# A helical minibinder against a Bacillus ASCH domain

A phenylalanine on a helix near the target's C-terminus was the most distinctive residue of this site, lying just beyond a loop rich in serine and glycine. The target was an ASCH domain-containing protein from Bacillus sp. MUM 116, possibly just one domain of it, and the binder was a 63-residue miniprotein.

Target sequence: MRWKPMEYPFKPKSNRFLIPGQFWAIPLNSGKFACGRVIQIMPKGELGSTKCFLAGLMNWVGDKPPTSEDLAVCSTIKQGDVHIVTIHETGLDGMIQGFRPLEIDGIEPNIFSDFDNDYFLTRGYEFYRRTNEEEWKNYEHRTSWGSHFIKELAEHYFGVK

Starting binder: RKLSKAELIRVVDFLQKKLMEANNYTLESLEKINSMSSSSLQKYYEIPEEELDEIFAKDDDDD

Structure prediction before any mutation:
Amino acid sequence: MRWKPMEYPFKPKSNRFLIPGQFWAIPLNSGKFACGRVIQIMPKGELGSTKCFLAGLMNWVGDKPPTSEDLAVCSTIKQGDVHIVTIHETGLDGMIQGFRPLEIDGIEPNIFSDFDNDYFLTRGYEFYRRTNEEEWKNYEHRTSWGSHFIKELAEHYFGVK
Amino acid sequence: RKLSKAELIRVVDFLQKKLMEANNYTLESLEKINSMSSSSLQKYYEIPEEELDEIFAKDDDDD
């Protein structure tokens, strides 16, 4: 059973403390904030981990840490696998800032081309369907992000330069 | 052997941080590392056993 935290912000110890829809503020070099989002919890078993989850960078930037209302009608720019240290190292004080249900804004895990099985598509961590070579090549793979990658991506989209 | 996703991400993190410390990286170069499979990382990077032990020791599952 996964419990919703009683109080925000908080520092997660593992993905057991995470719920899809949680978000964290990402301080940018400009002094503005971007927003990371918990999209899907990595399933246990085989090669999975209690420390990993599917994250997204939101298409949002602001002068203050985001609130749930700030994220209305926003979508994700890119999604990928992260370790919870990503929150610790890129988050404001290393903390999850809040929660907004993903379904309110129609946010889903992305469809990815399977990395190890040609012509398989997944939705996040779940098998989605088999496809052909042409379609499979049009989706990106679900990649593995180092702890600072989401901030570097946010600086690319929202930074001054 | 196959790496768990946590182990894979820790190796990716290690390699990206080395590029950042060298102050010689772009978003593209970080993305290339993001896209590498565990077999590719094991084949083309010769990380000393001591560093691997340190990298993986940080994934203490104490929750």

All structures and outcomes here were computed, so statements about binding reflect predicted interface quality, untested by experiment.

The binder's second helix covered that phenylalanine, Phe149, while its first helix followed the target's Ser144–Ser147 loop and Asp81–His83 strand. A script chose the mutations, all in the binder, and each variant was compared with the current lead, initially the starting design.

## The Ser144–Ser147 loop and the Phe149 helix

Leu8→Met + Gln16→Ser + Asp60→Ala had an essentially neutral predicted effect. Met8 only grazed the target's Ser144, where leucine had packed. Hydrogen bonds to the target's Gly146 and Lys51 disappeared, as did the salt bridge from binder Asp63 to target Arg16, suggesting that these contacts were dispensable.

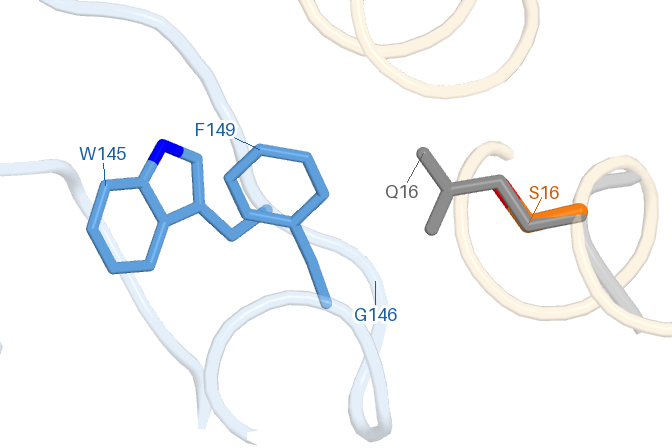
Gln16→Ser near target Trp145, Gly146 and Phe149, with the old side chain gray, the new one orange and target residues blue. Only one of the repeated predictions is pictured each time, with dashes for its possible hydrogen bonds; a bond that most other predictions lack is treated as absent in the text.

Leu27→Phe + Asn34→Ser also left predicted stability about level. The ring reached the same target residues as leucine: Phe149, Glu152, Leu153 and His156. Ser34 gave up asparagine's packing but kept the backbone-to-backbone hydrogen bond with target Ser144, and binder Glu31 gained a salt bridge to target Lys78.

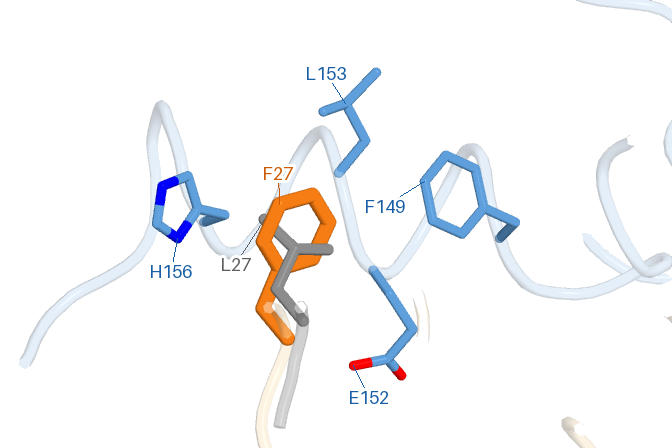
Leu27→Phe beside target Phe149, Glu152, Leu153 and His156.

Tyr25→Asn + Asn34→His was predicted to destabilize the complex severely, and no reliable pose emerged. Tyr25 had rested on target Glu152, and Asn34 against Ser144, Trp145 and Phe149. Losing one ring or crowding in another could have been responsible.

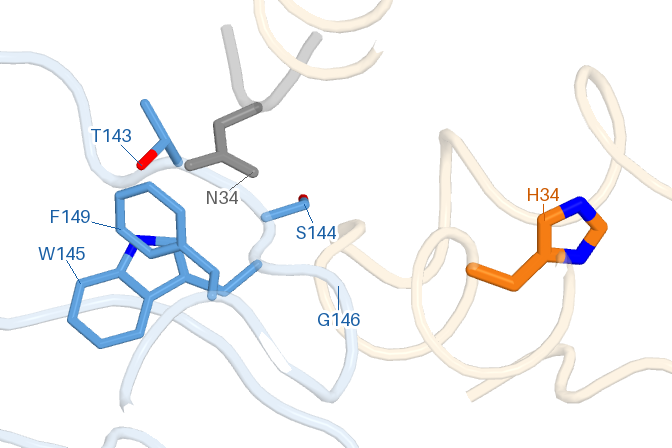
Asn34→His overlaid on the earlier pose, near target Ser144, Trp145 and Phe149.

For Leu3→Glu + Ser4→Leu + Gln16→Leu, the predicted effect was strongly negative, again without a dependable pose. Leu3 and Ser4 had only brushed target Leu47. Leucine could not replace Gln16's hydrogen bond to target Gly146, but the serine variant had lost that bond harmlessly, so its absence was an insufficient explanation.

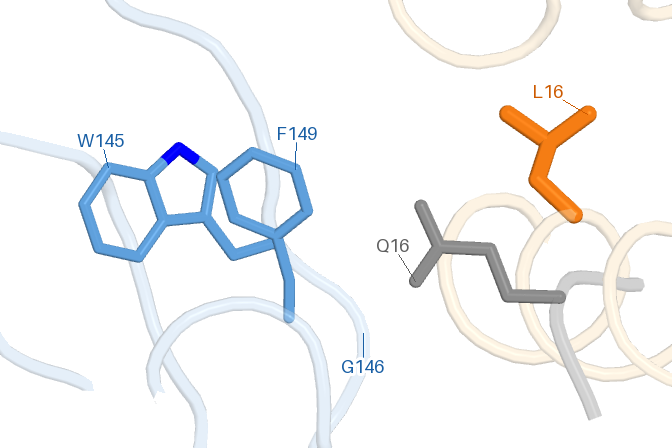
Gln16→Leu overlaid on the earlier pose, near target Trp145, Gly146 and Phe149.

Asp13→Phe + Gln16→Ile was predicted to be highly destabilizing, leaving the binder's placement uncertain. Asp13 had hydrogen-bonded to both the backbone and side chain of target Ser147. Bulky hydrophobic groups at both positions probably suited this loop's exposed polar atoms poorly.

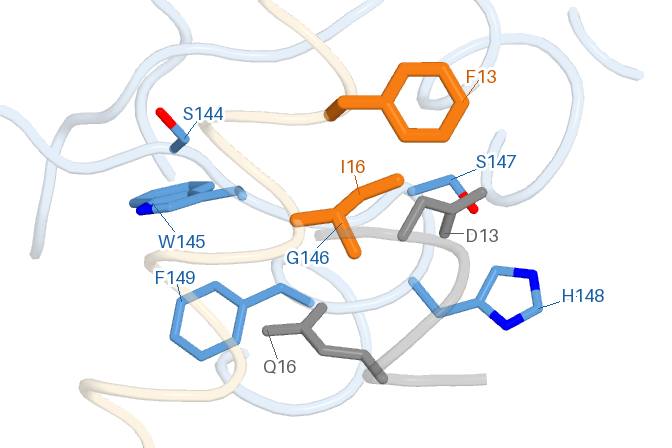
Asp13→Phe + Gln16→Ile overlaid on the earlier pose, along target Ser144 to Phe149.

## The rim and the helical faces

Tyr25→Ile + Asp63→Pro had a large negative predicted effect. Ile25 still packed on target Glu152, while Pro63 traded the salt bridge with target Arg16 for contact with Lys13. That bridge had been lost before at no evident cost, which cast some suspicion on removing the tyrosine, although the contacts did not explain so large a drop.

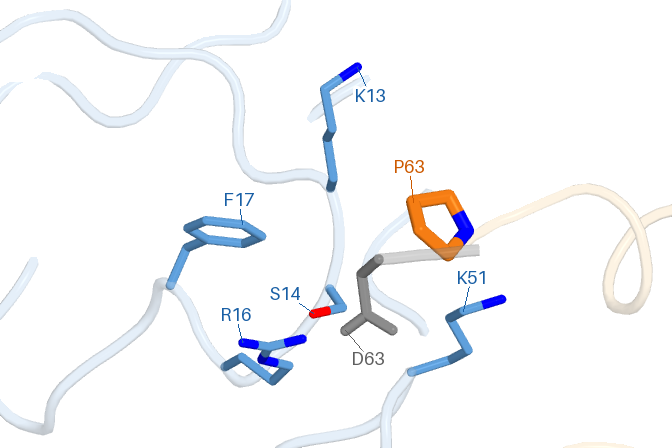
Asp63→Pro near target Lys13, Arg16 and Phe17.

With Leu30→Glu + Glu31→Phe + Asp61→Glu, the prediction was sharp destabilization, and no trustworthy pose remained. Leu30 had packed on target Phe149 and Glu152, Glu31 had touched Phe149, and Asp61 had hydrogen-bonded to Thr50. A carboxylate at position 30, between an aromatic ring and another acid, was a plausible liability.

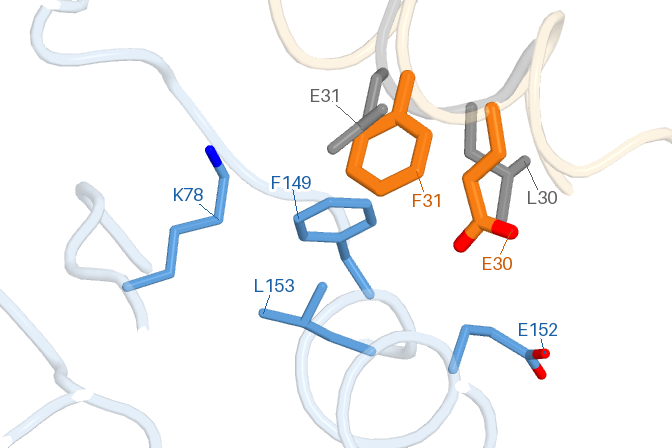
Leu30→Glu + Glu31→Phe near target Lys78, Phe149, Glu152 and Leu153.

The predicted effect of Ile9→Leu + Tyr25→Arg + Leu30→Ala was also heavily negative, with no convincing docking. Ile9 had lain across target Asp81, Val82 and His83, while the other two had covered Glu152 and, for Leu30, Phe149. Packing may have suffered on both helices at once.

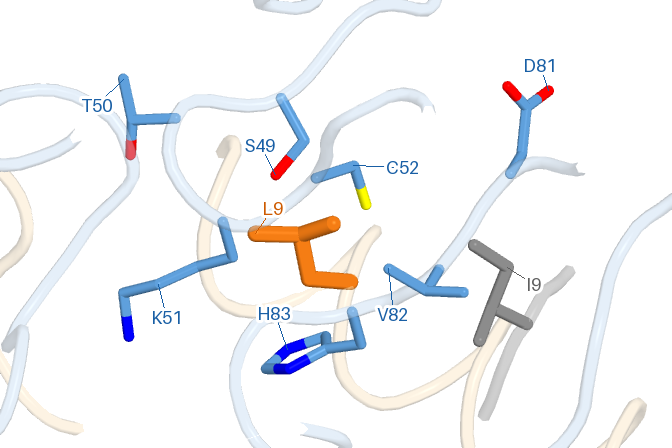
Ile9→Leu overlaid on the earlier pose, near target Cys52, Asp81, Val82 and His83.

## Around Leu47 and the His83 strand

Ser4→Asn + Glu7→Gln + Gln42→Ile was predicted to stabilize the complex and became the current lead. Asn4 packed on target Leu47, which serine had only skimmed. Positions 7 and 42 made no persistent target contact before or after, so any contribution from them was presumably indirect, and no single mutation could be credited.

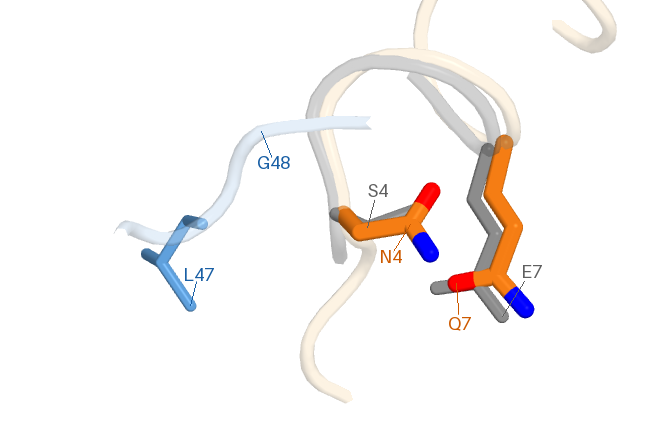
Ser4→Asn + Glu7→Gln near target Leu47 and Gly48.

Ile9→Gln + Lys17→Met had a negative predicted effect. Gln9 kept target His83 and hydrogen-bonded to the Trp145 backbone, but lost Asp81, Val82 and Ser144. Met17 abandoned lysine's salt bridge to target Glu89, hydrogen bond to Ser147 and packing on His148. Binder Lys5 also lost contacts, suggesting that the first helix had loosened.

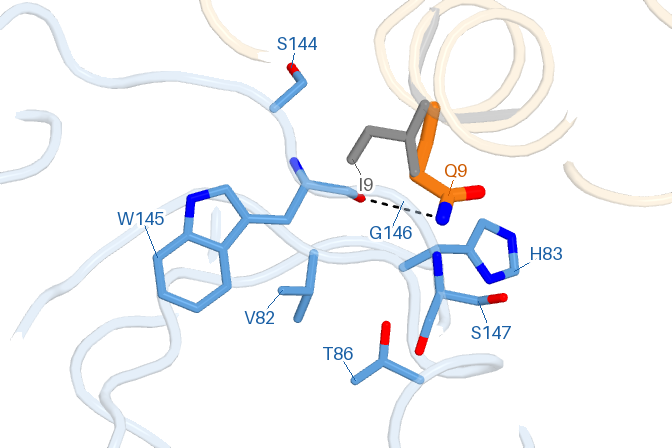
Ile9→Gln near target Val82, His83, Ser144 and Trp145.

Ala6→Gln + Val12→Ser + Leu27→Ser was predicted to destabilize the complex greatly, and its pose was unresolved. Ala6 had sat lightly against target Cys52 and His83, where glutamine may have lacked room. The serines removed hydrophobic bulk facing target Ser144 and the Phe149 helix.

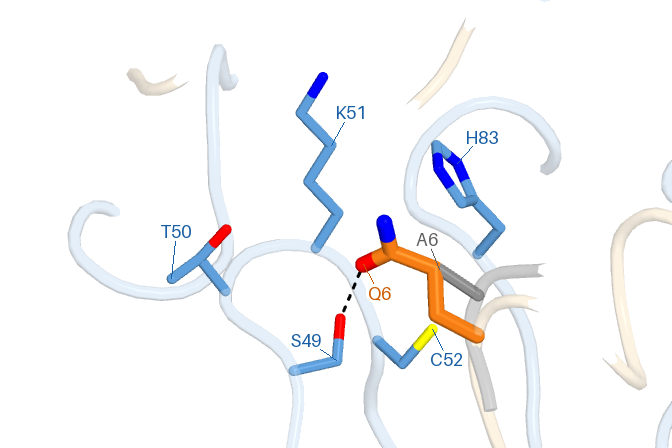
Ala6→Gln near target Ser49, Lys51, Cys52 and His83.

## The second helix and its approach

Leu27→Ile + Glu49→Asp made little predicted difference. Isoleucine kept all of leucine's target partners, position 49 stayed off the interface, and binder Lys17 lost its packing on target His148.

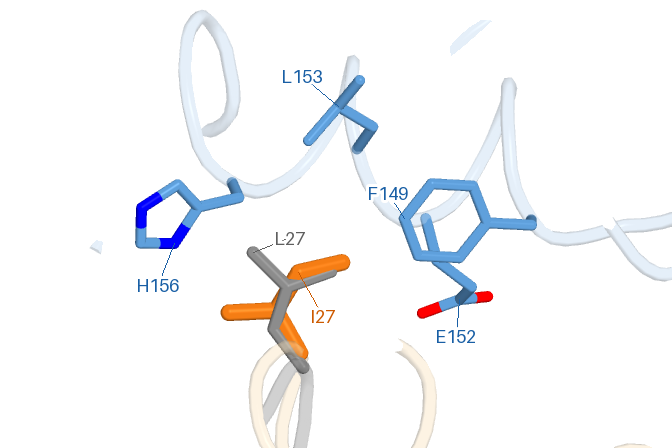
Leu27→Ile beside target Phe149, Glu152, Leu153 and His156.

For Asn4→Ser + Lys32→Gln + Asn34→Ser, the predicted effect was roughly neutral. Ser34 retained the backbone pairing with target Ser144 and added another hydrogen bond there, perhaps offsetting lost packing. Position 32 had no lasting contact. Ser4 now packed on target Leu47 too, weakening the case that asparagine explained the earlier gain.

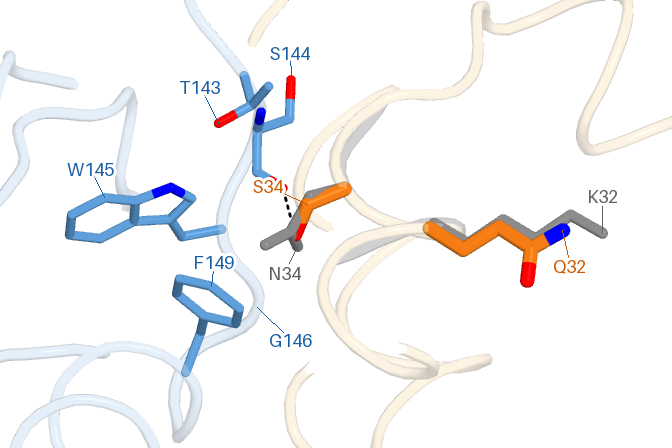
Asn34→Ser + Lys32→Gln, with target Ser144, Trp145 and Phe149.

Asn23→Gly + Lys32→Gln was predicted neither to stabilize nor to destabilize the complex appreciably. Neither position engaged the target steadily, before or after.

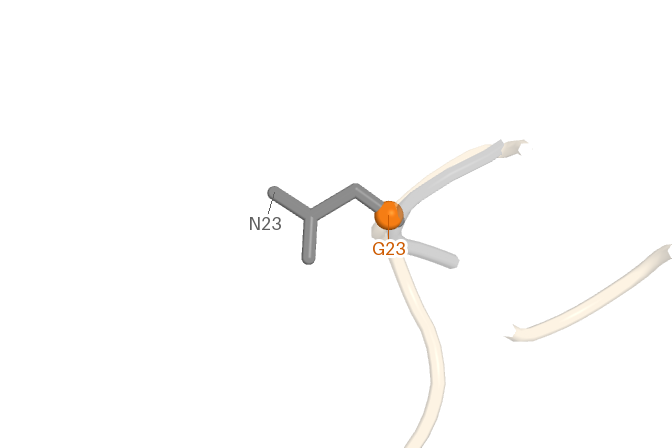
Asn23→Gly, with no target residue close enough to draw.

Asp13→Asn + Tyr25→Val + Glu31→Phe had a strongly negative predicted effect. Asn13 preserved the hydrogen bonds to target Ser147 and removed a like-charge pairing with Glu89, while Phe31 packed on Lys78 and Phe149. Val25, however, lost the packing and hydrogen bond that tyrosine made with target Glu152 in the current lead. Binder Met20 also left Glu152, and Lys17 left Ser147 and His148, so the tyrosine may have braced this whole edge.

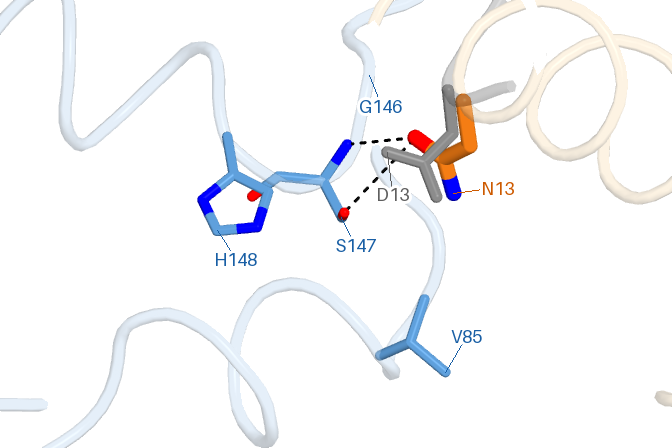
Asp13→Asn near target Val85, Gly146, Ser147 and His148.

For Leu27→Ile + Phe56→Val, the predicted effect was positive, and this variant became the current lead. Ile27 kept the same partners, and position 56 made no steady target contact, but binder Lys58 gained a backbone hydrogen bond and Asp59 a salt bridge, both to target Lys51. Since Ile27 had appeared in a neutral variant, Val56 may have helped by repositioning the tail, though it was never tested alone.

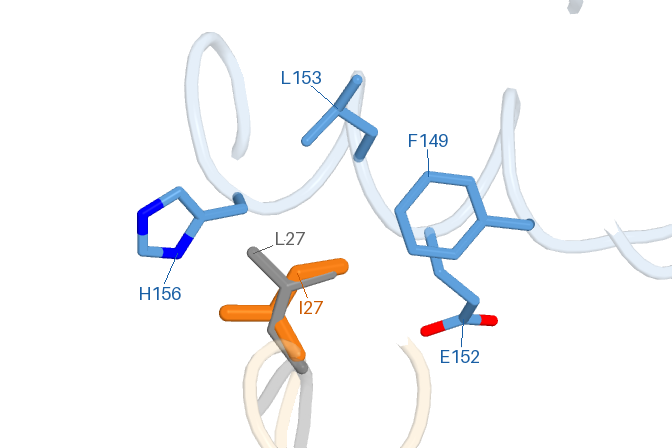
Leu27→Ile against target Phe149, Glu152, Leu153 and His156.

## Either side of Ser144

Arg10→Glu + Glu31→Gln + Asn34→Met was predicted to destabilize the complex. Position 10 remained marginal, near target His83. Gln31 lost the salt bridge that the current lead made with target Lys78, and Met34 packed along the loop but lacked the backbone hydrogen bond to Ser144. Both serine variants had kept that bond and held level, hinting that it mattered more than packing.

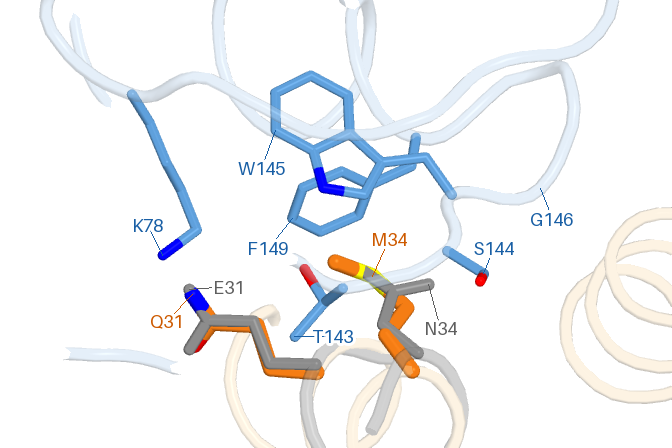
Asn34→Met + Glu31→Gln near target Lys78, Ser144, Trp145 and Phe149.

Asn4→Ser + Val12→Thr + Ile27→Phe had a negative predicted effect. Ser4 slipped to a glancing contact with target Leu47, while positions 12 and 27 kept their partners. Elsewhere, binder Ile9, Met20 and Tyr25 lost interactions with target Asp81, His148 and Glu152, respectively. Ser4 and Phe27 had each been tolerated before, so the cause could have been Thr12 or the combination.

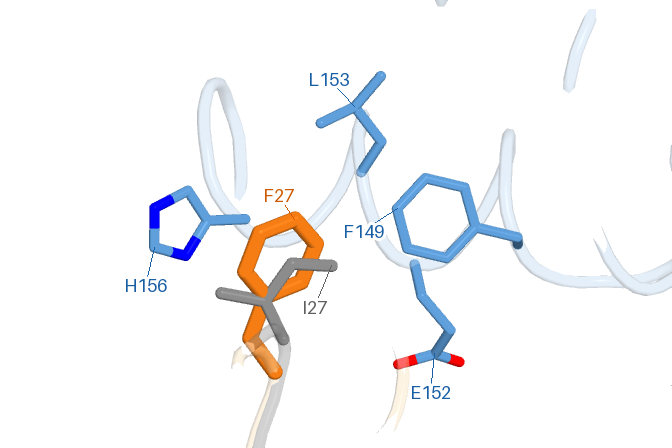
Ile27→Phe beside target Phe149, Glu152, Leu153 and His156.

Asn4→Leu + Val12→Arg was likewise predicted to be destabilizing. Leu4 still packed on target Leu47, and Arg12 formed hydrogen bonds to Ser144, which valine had only lightly touched. Binder Lys5 lost its own bond to Ser144 and its packing on Cys52 and Asp81, suggesting that arginine had displaced a useful neighbor.

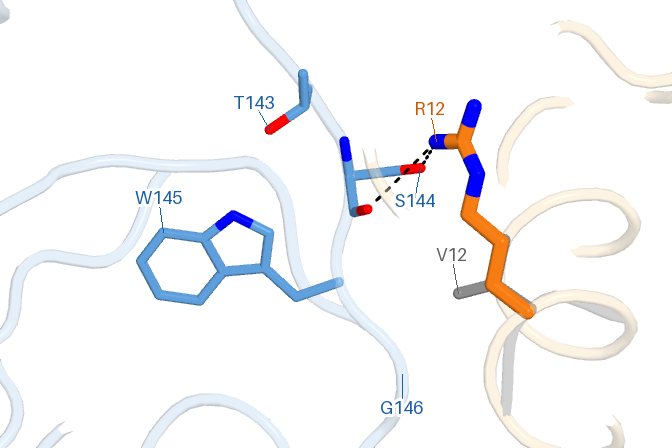
Val12→Arg beside target Thr143, Ser144, Trp145 and Gly146.

## What the target wanted

The best design carried Ser4→Asn + Glu7→Gln + Leu27→Ile + Gln42→Ile + Phe56→Val. Its interface was confidently modelled, and it was predicted to be a large improvement on the start.

Final binder: RKLNKAQLIRVVDFLQKKLMEANNYTIESLEKINSMSSSSLIKYYEIPEEELDEIVAKDDDDD

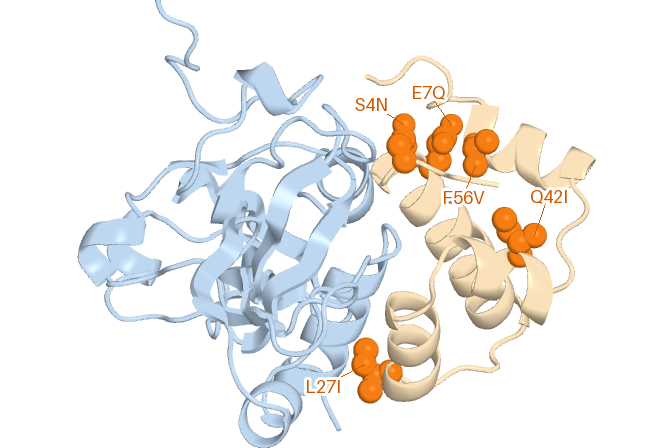
The final complex, with the target pale blue, the binder pale orange and the side chains that differ from the start as orange spheres.

Because mutations always came in groups, the lessons remained inferences. Over the target's Phe149 helix, the predictions favored hydrophobic packing from Met20, Ile27 or Leu27, and Leu30, with Tyr25 against target Glu152 and Glu31 paired with target Lys78. Every variant replacing Tyr25 was predicted to be much worse.

Along the target's Ser144–Ser147 loop, they favored compact polar side chains: Asp13, and asparagine or serine at position 34, preserving the backbone hydrogen bond. The first helix was best served by Lys5 and Lys17 facing target Asp81 and Glu89, Ile9 on the His83 strand, and a modest, nonpolar Val12. The tail's contacts with target Lys51 accompanied a gain, so positions just off the interface also deserved attention.

The predictions argued against small or charged residues at positions 27 and 30, bulky groups against the loop, and new hydrogen bonds gained at the expense of the packing around Lys5 and Ile9.